# Editing a minibinder against an SseB N-terminal domain

Let us begin with the surface that the binder covered: an exposed strand of the target, a largely hydrophobic patch around a neighbouring helix, and a rim of loops rich in charged residues. It belonged to the SseB protein N-terminal domain-containing protein from Desulfuromonas.

Here is the target: MTELDQALADYIEDEQKQGAFYDLVLNTKFYIPVYDEDKENVGKKDIQKDDSIEPVILESEGNHYLMMFENEERLSGWAKEQVSFVVLPGFVIVQMTPEKLYWAMNMGTDYQKQFVPEEISWLKDVVQQNLDEQEGAGEE

And here is the starting minibinder, 90 residues long: SRPMLEEVERRVLRWLRRQGVERASVSAEELEVDPEIVSGATGPINVVVVSIELRGGITLVVHQFEPGHDADTLERVVVRILRRVLRRIR

The two are predicted to dock like this:
């Protein structure tokens, strides 16, 4: 059980814990599976430099889900094999997420959660507000 | 730049139509991200996120944007990935 797992469990039992849960999501580094043409170099990838990545997005019942996992063990357990991935913090993932996309967090564990597009849109607003406050504090 | 990203969108859509994909949408956006995600970065980095909706779902292509990149470079990157996508969903 991780700190994020506990925050999710607490939020499920007490709606007033949502702020603590979402703050933790935004600051958690997630392991995101990516498609990889180079089977010989399966492993962690970096978007630095000229690397191009294609995150794994799965369809279920007409919805499309970006897969994300709190650690490599959970990702490998879900995939049932070693796969390529990138590691990104939640606040970056929020900014990269297009409209209509869902998130599927920690699938296959007792601490799984699906995020709906409206929830992610609200998280985008939170991230943008935090950025605006940081910039506005230093200006005339 | 927005005009360059719009050119990428048009070129990718045109390529998809030549592959027989008649219903698709393409959206390209530039995003400035925190350097914390890139070891040794000295400042914010820019990425281009290209979202493609076509039969079989949604595809994201994430590519670090550098000065000197143009519509030709981004189109080649996106098309290479879309060839894989089309093979997977055929």
């Amino acid at each position: 059980m991780t700190e994020l797992d506990q925050a999710l469990a607490d939020y499920i039992e007490d709606e007033q814990k949502q702020g603590a849960f979402y703050d933790l999501v935004l600051n958690t580094k997630f392991y995101i599976p990516v498609y990889d043409e180079d089977k010989e170099n399966v492993g962690k990838k970096d978007i630095q430099k000229d690397d191009s990545i294609e995150p794994v997005i799965l369809e279920s019942e007409g919805n499309h889900y970006l897969m994300m996992f709190e650690n490599e063990e959970r990702l490998s357990g879900w995939a049932k094999e070693q796969v390529s991935f990138v590691v990104l913090p939640g606040f970056v993932i929020v900014q990269m997420t297009p409209e209509k996309l869902y998130w599927a967090m920690n699938m296959g564990t007792d601490y799984q959660k699906q995020f709906v597009p409206e929830e992610i849109s609200w998280l985008k607003d939170v991230v943008q507000q935090n950025l605006d406050e940081q910039e506005g504090a230093g200006e005339e | 730049s927005r005009p360059m990203l719009e050119e990428v969108e048009r070129r990718v859509l045109r390529w998809l139509r030549r592959q027989g994909v008649e219903r698709a949408s393409v959206s390209a956006e530039e995003l400035e991200v925190d350097p914390e995600i890139v070891s040794g970065a000295t400042g914010p980095i820019n990425v281009v996120v290209v979202s493609i909706e076509l039969r079989g779902g949604i595809t994201l292509v994430v590519h670090q944007f550098e000065p000197g990149h143009d519509a030709d470079t981004l189109e080649r990157v996106v098309v290479r990935i879309l060839r894989r996508v089309l093979r997977r969903i055929r």

At the outset, the binder's third strand paired with the target backbone at I53. Its sheet covered target M96 and P98, and its second helix faced target Y35, E37 and E54.

Every structure and outcome I describe was computed, not measured. Each trial edited the best design so far, which I will call the baseline.

## Trial 1: I58→T, L60→F, V62→L and E66→R

In this binder, I58→T, L60→F, V62→L and E66→R sharply reduced predicted binding. On the third strand, position 58 left target H64 for P98, F60 lost target I57 while reaching L66, M96 and L101, and L62 added target M96. R66 hydrogen-bonded to the backbone of target Q48. Larger side chains may have crowded the centre, but we cannot blame any one edit.

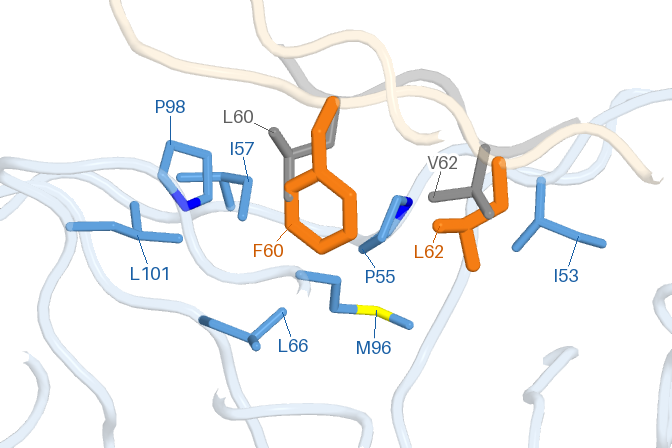
L60→F and V62→L near target I53, P55 and M96, with old side chains gray, new ones orange and target residues blue. Each close-up shows one of several predicted models, with close polar atoms joined by dashes; only those that persist from model to model count as bonds in the text.

## Trial 2: I37→Q

Relative to the baseline, I37→Q made the predicted interaction weaker. This loop isoleucine had rested against target L88, P89 and V92, whereas glutamine met P89 and F91. A polar amide may have suited that patch less well, although contacts also shifted elsewhere.

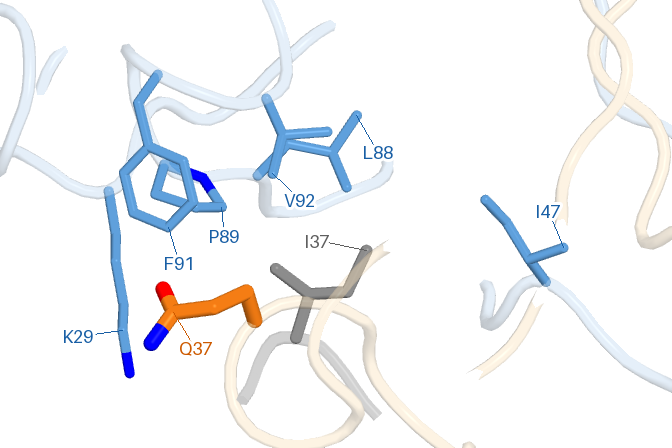
I37→Q beside target L88, P89, F91 and V92.

## Trial 3: R88→F

R88→F was a large loss for predicted binding. From the second helix, the arginine had lain against target Y35 and formed a salt bridge with E54. Phenylalanine held neither contact, which suggests that this site called for a long, positively charged side chain.

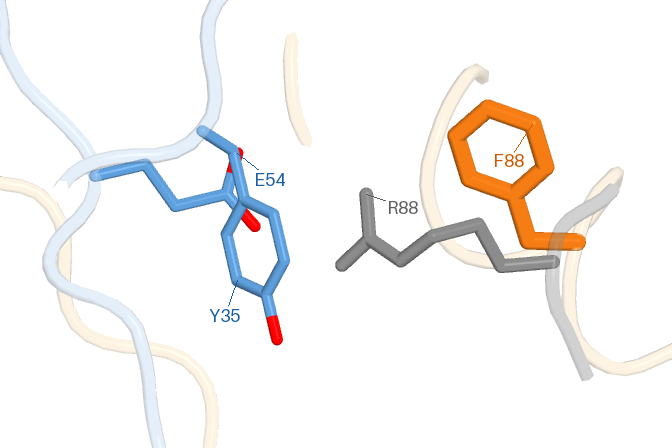
R88→F with target Y35 and E54.

## Trial 4: F65→I

Scoring F65→I suggested better binding, and the edit entered the baseline. Neither residue at this third-strand position made steady contact with the target, so the contacts do not explain the gain. Isoleucine favors strands and perhaps supported the local backbone.

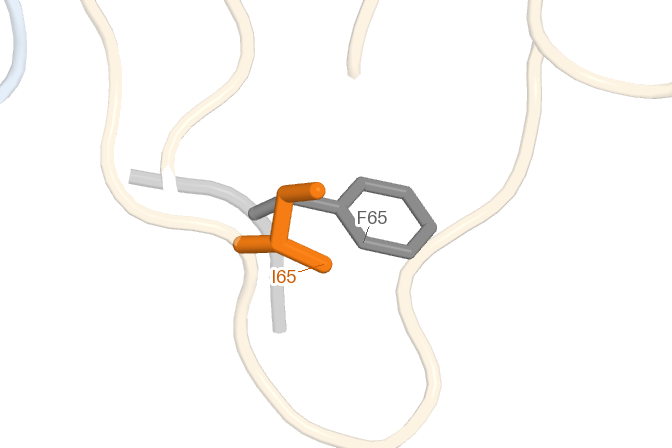
F65→I, with no target residue near enough to draw.

## Trial 5: L31→N, S51→V, R84→E and V85→I

Together, L31→N, S51→V, R84→E and V85→I greatly reduced modelled binding. On the first strand, N31 lost leucine's contact with target M96 and only grazed Q95. On the helix, E84 gave up a salt bridge to target E54 and brought negative charge near E37. V51 stayed against target P98, and I85 settled against target E54. Lost hydrophobic cover and charge repulsion are plausible causes, though neither was isolated.

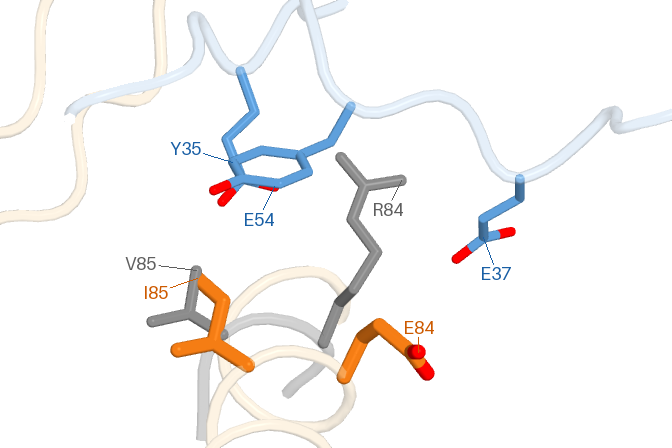
R84→E and V85→I facing target Y35, E37 and E54.

## Trial 6: V38→D

V38→D made the predicted interaction neither stronger nor weaker, so the baseline stood. The loop valine had only brushed target D46 and Q48, and aspartate found no steady partner. There was apparently little to lose.

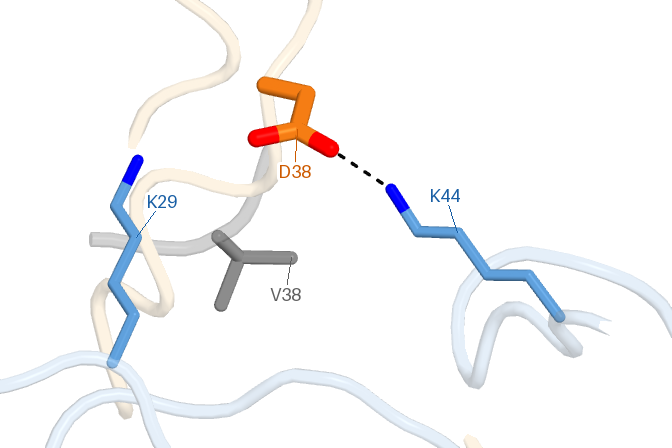
V38→D near target K29 and K44, with the old binder laid onto the new pose.

## Trial 7: I37→E, S39→D, T59→Y and H63→F

I37→E, S39→D, T59→Y and H63→F were jointly neutral for predicted binding and were not kept. In the loop, E37 retained target F91 but lost P89, while D39 formed a salt bridge with target K44. On the third strand, Y59 lost target E54, and F63 leaned on target S52. Gains and losses may have cancelled.

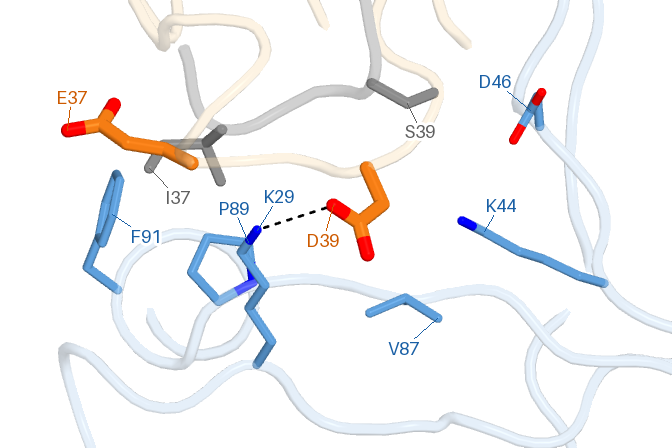
I37→E and S39→D near target K44, P89 and F91.

## Trial 8: E53→R

Scoring E53→R suggested unchanged binding, and the glutamate stayed. It had reached from the second strand to form a salt bridge with target K100. Arginine instead lay along that lysine and hydrogen-bonded to the backbone of target E99. Since reversing the charge was tolerated, the bridge was probably dispensable.

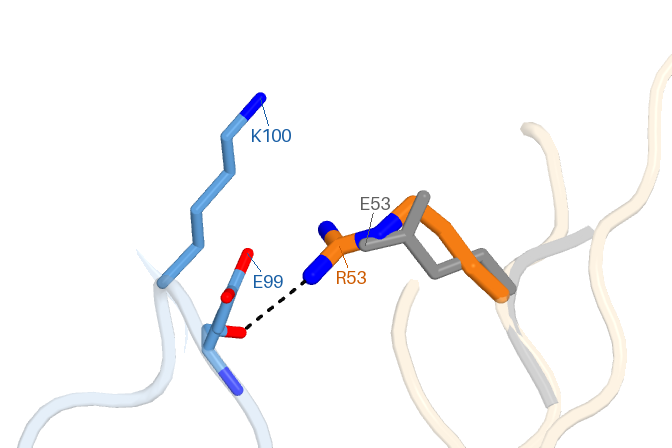
E53→R beside target E99 and K100.

## Trial 9: V62→R

In this binder, V62→R severely reduced predicted binding. Valine had touched target I47 while its backbone paired with target I53. With arginine, the binder could not be placed reliably, so we have no new contacts to interpret. My inference is that a long, charged side chain did not fit where the strands joined.

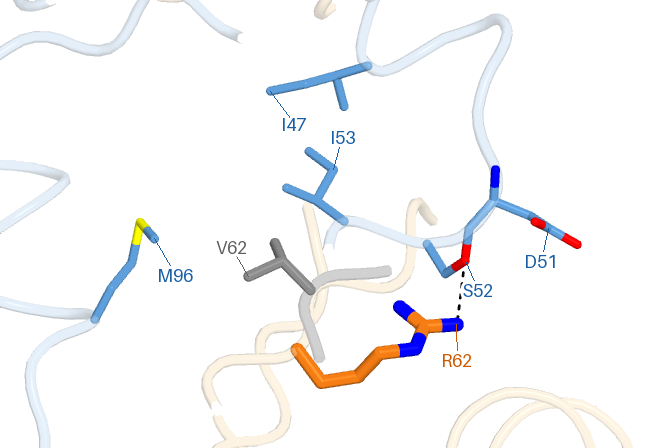
V62→R among target I47, I53 and M96.

## Trial 10: E29→F

Relative to the baseline, E29→F made the predicted interaction stronger, and it was carried forward. The first-strand glutamate had scarcely reached target Q95, whereas phenylalanine covered both Q95 and M96. Binder L31 moved over to target V92, and binder S39 gained a backbone hydrogen bond with target I47. The ring probably offered the methionine a better nonpolar partner.

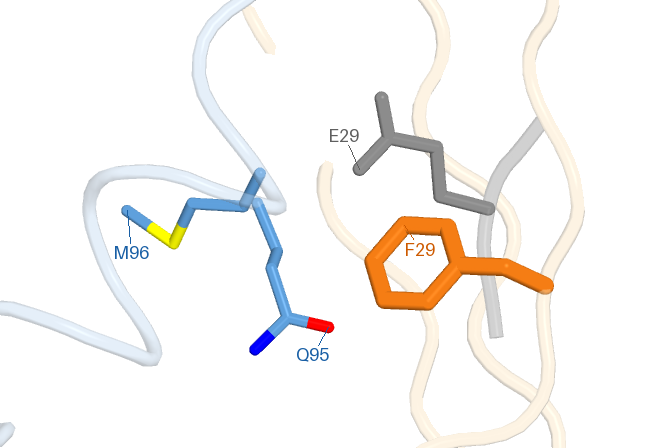
E29→F at target Q95 and M96, with the old binder laid onto the new pose.

## Trial 11: L31→N, I37→Y, I58→L and I81→Y

The combination of L31→N, I37→Y, I58→L and I81→Y was a loss for computed binding. Y37 added target K29, L58 exchanged target L101 for I57, and Y81 hydrogen-bonded to target E54. However, N31 nearly let go of target V92, and binder Q64 lost hydrogen bonds to target Q48 and D51. Notice that asparagine at 31 again accompanied a decline, though again among other edits.

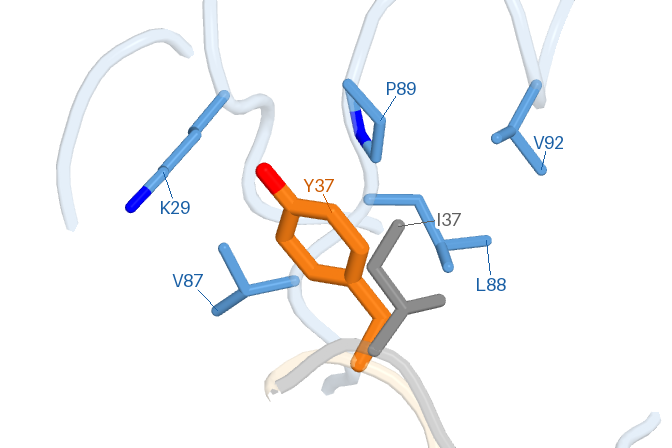
I37→Y near target K29, P89 and V92.

## Trial 12: I58→M

Scoring I58→M suggested no change in binding, and it was set aside. Methionine kept the third strand's contact with target H64 and traded L101 for I57, apparently an even exchange of hydrophobic neighbours.

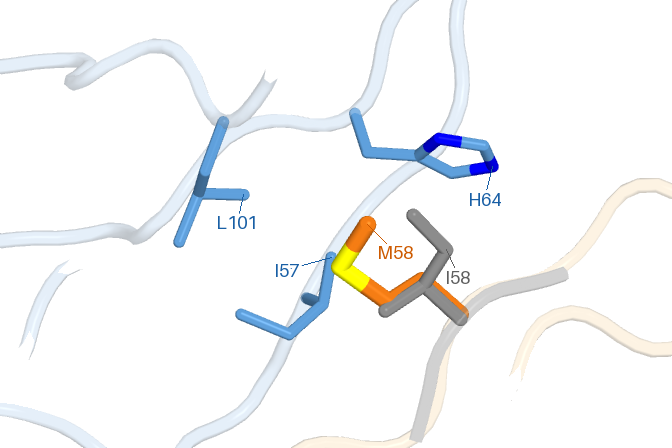
I58→M with target I57, H64 and L101.

## Trial 13: I81→E

I81→E did not appreciably alter predicted binding and was not retained. The helix isoleucine had sat against target D51 and S52, while glutamate only skimmed S52. Nonpolar contact with these polar residues seems to have contributed little.

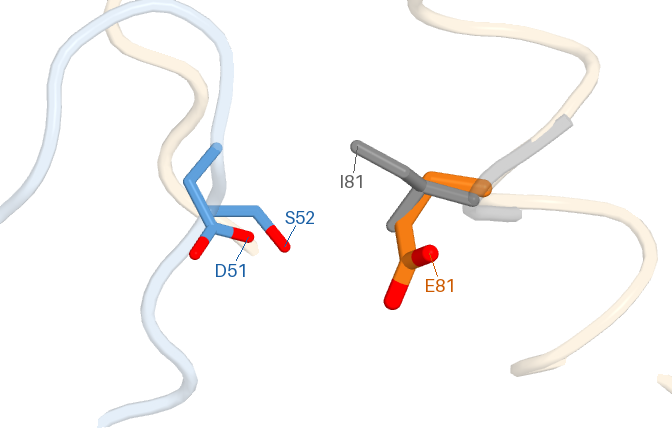
I81→E beside target D51 and S52.

## Trial 14: H69→Y

Compared with the baseline, H69→Y made the modelled interaction weaker. The loop histidine had only a marginal contact with target D50, and tyrosine had no steady one. Elsewhere, binder S39 lost its backbone bond to target I47 amid other shifts, but the local contacts leave this result unexplained.

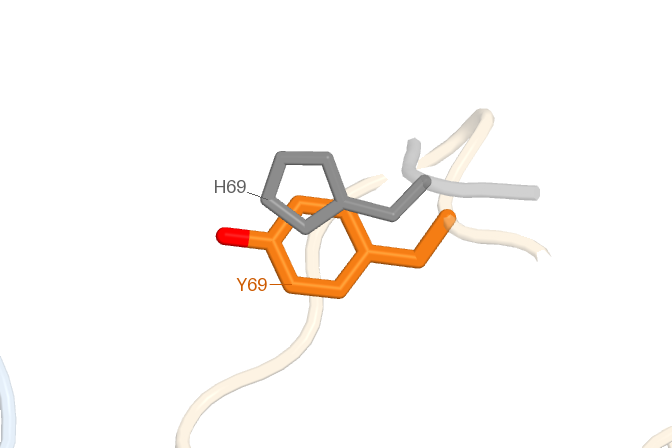
H69→Y, with the old binder laid onto the new pose and no target residue close enough to draw.

## Trial 15: I58→M, T59→Y, Q64→F and H69→Y

I58→M, T59→Y, Q64→F and H69→Y were a gain for predicted binding, and all four joined the baseline. F64 gave up glutamine's side-chain hydrogen bonds, kept the backbone pairing with target D50 and D51, and lay against target I53 as well as I47. M58 added target P98, while Y59 and Y69 made little or no contact.

An aromatic ring against two isoleucines is a tempting explanation, especially as I58→M alone had been neutral and H69→Y unfavorable. But Q64→F was never tried alone, so the credit belongs to the group.

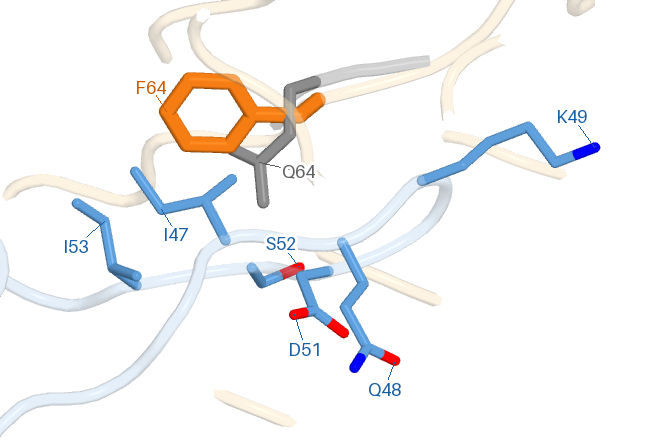
Q64→F among target I47, Q48, D51 and I53.

## Trial 16: G57→T

Scoring G57→T pointed to unchanged binding, so glycine remained. At the start of the third strand, either residue only grazed target H64. Binder M58 gained a backbone hydrogen bond to that histidine but lost target P98, perhaps an even trade.

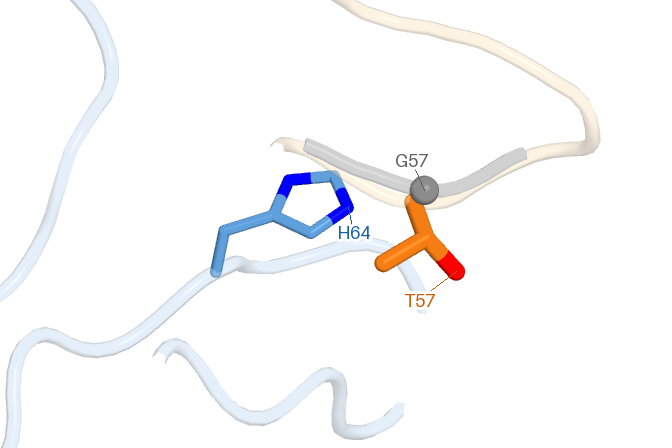
G57→T beside target H64.

## Trial 17: F29→L

In this binder, F29→L left predicted binding about the same and was not adopted. Phenylalanine had rested on target M96 and P98, while leucine lightly touched the stretch from Q95 to P98. New contacts from binder V33 and I37 to target V92 and P89 may have compensated.

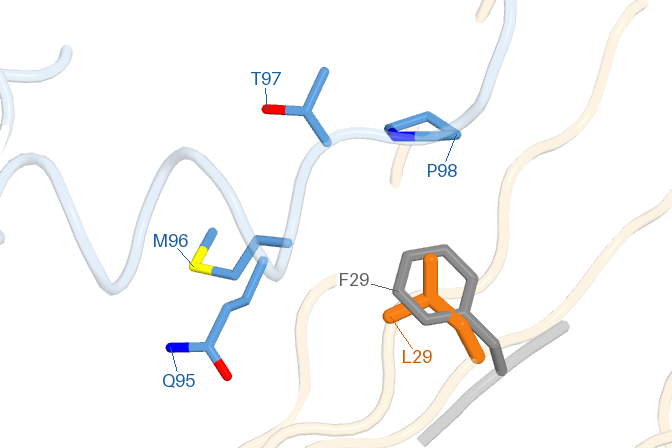
F29→L near target Q95, M96, T97 and P98.

## Trial 18: R84→K

R84→K made the computed interaction neither stronger nor weaker, and arginine stayed. Lysine lost the salt bridge to target E37 and found no steady replacement. That bridge thus looked optional, and if R84→E did harm earlier, repulsion is the likelier reason.

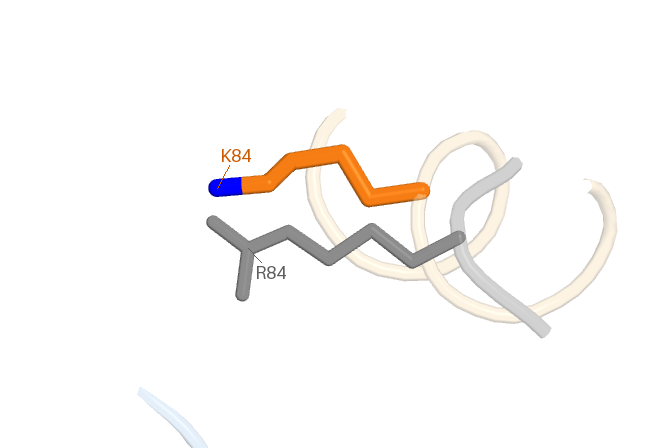
R84→K, with the old binder laid onto the new pose and no target residue within drawing range.

## Trial 19: L31→V, F64→I, E66→F and V77→S

L31→V, F64→I, E66→F and V77→S amounted to a loss for predicted binding. V31 left target Q95 and M96 for F91, and I64 kept its backbone bonds but lost target I53. F66 still touched target K49 but could not form the salt bridge, and S77 lost a faint contact with target S52. Smaller hydrophobic side chains and the missing charge may each have contributed.

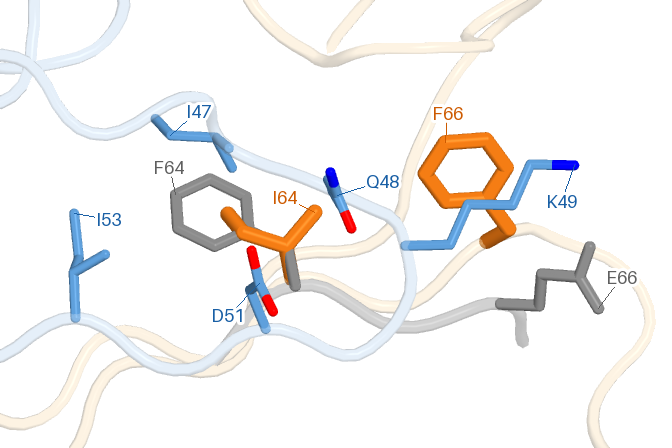
F64→I and E66→F near target I47, K49 and I53.

## The best design and what this target wants

The best design came from trial 15 and carried E29→F, I58→M, T59→Y, Q64→F, F65→I and H69→Y. It was predicted to bind far better than the start, with a confidently modelled interface.

Here is its sequence: SRPMLEEVERRVLRWLRRQGVERASVSAFELEVDPEIVSGATGPINVVVVSIELRGGMYLVVHFIEPGYDADTLERVVVRILRRVLRRIR

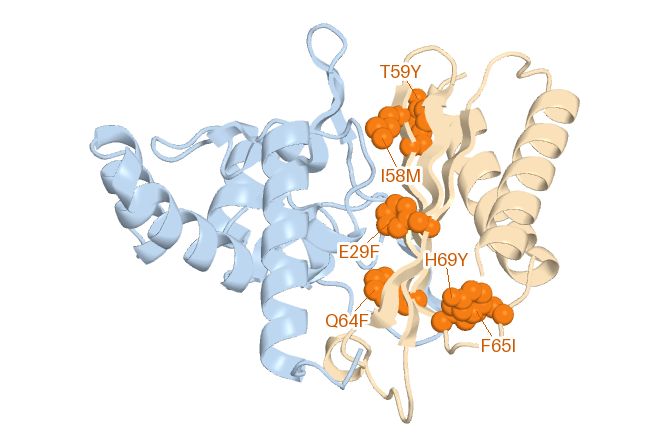
The final complex, with the target pale blue, the binder pale orange and side chains that differ from the start as orange spheres.

So what should you take away? The predictions favored a binder strand paired with the target backbone at D50, D51 and I53, carrying a compact valine at 62 and, in the best combination, phenylalanine at 64. They favored nonpolar side chains at binder positions 29, 31, 58 and 60 over the patch around target M96 and P98, with leucine doing about as well as phenylalanine at 29. On the helix, they favored arginine at 88, facing target Y35 and E54.

They tolerated the single edits tried at binder positions 38, 53, 57 and 81, as well as lysine at 84. They argued most clearly against arginine at 62 and phenylalanine at 88, and also against glutamine at 37 or tyrosine at 69 as lone edits. Less certainly, because the evidence came from grouped edits, they disfavored extra bulk at 60 and 62, asparagine at 31, and a negative charge at 84 beside target E37.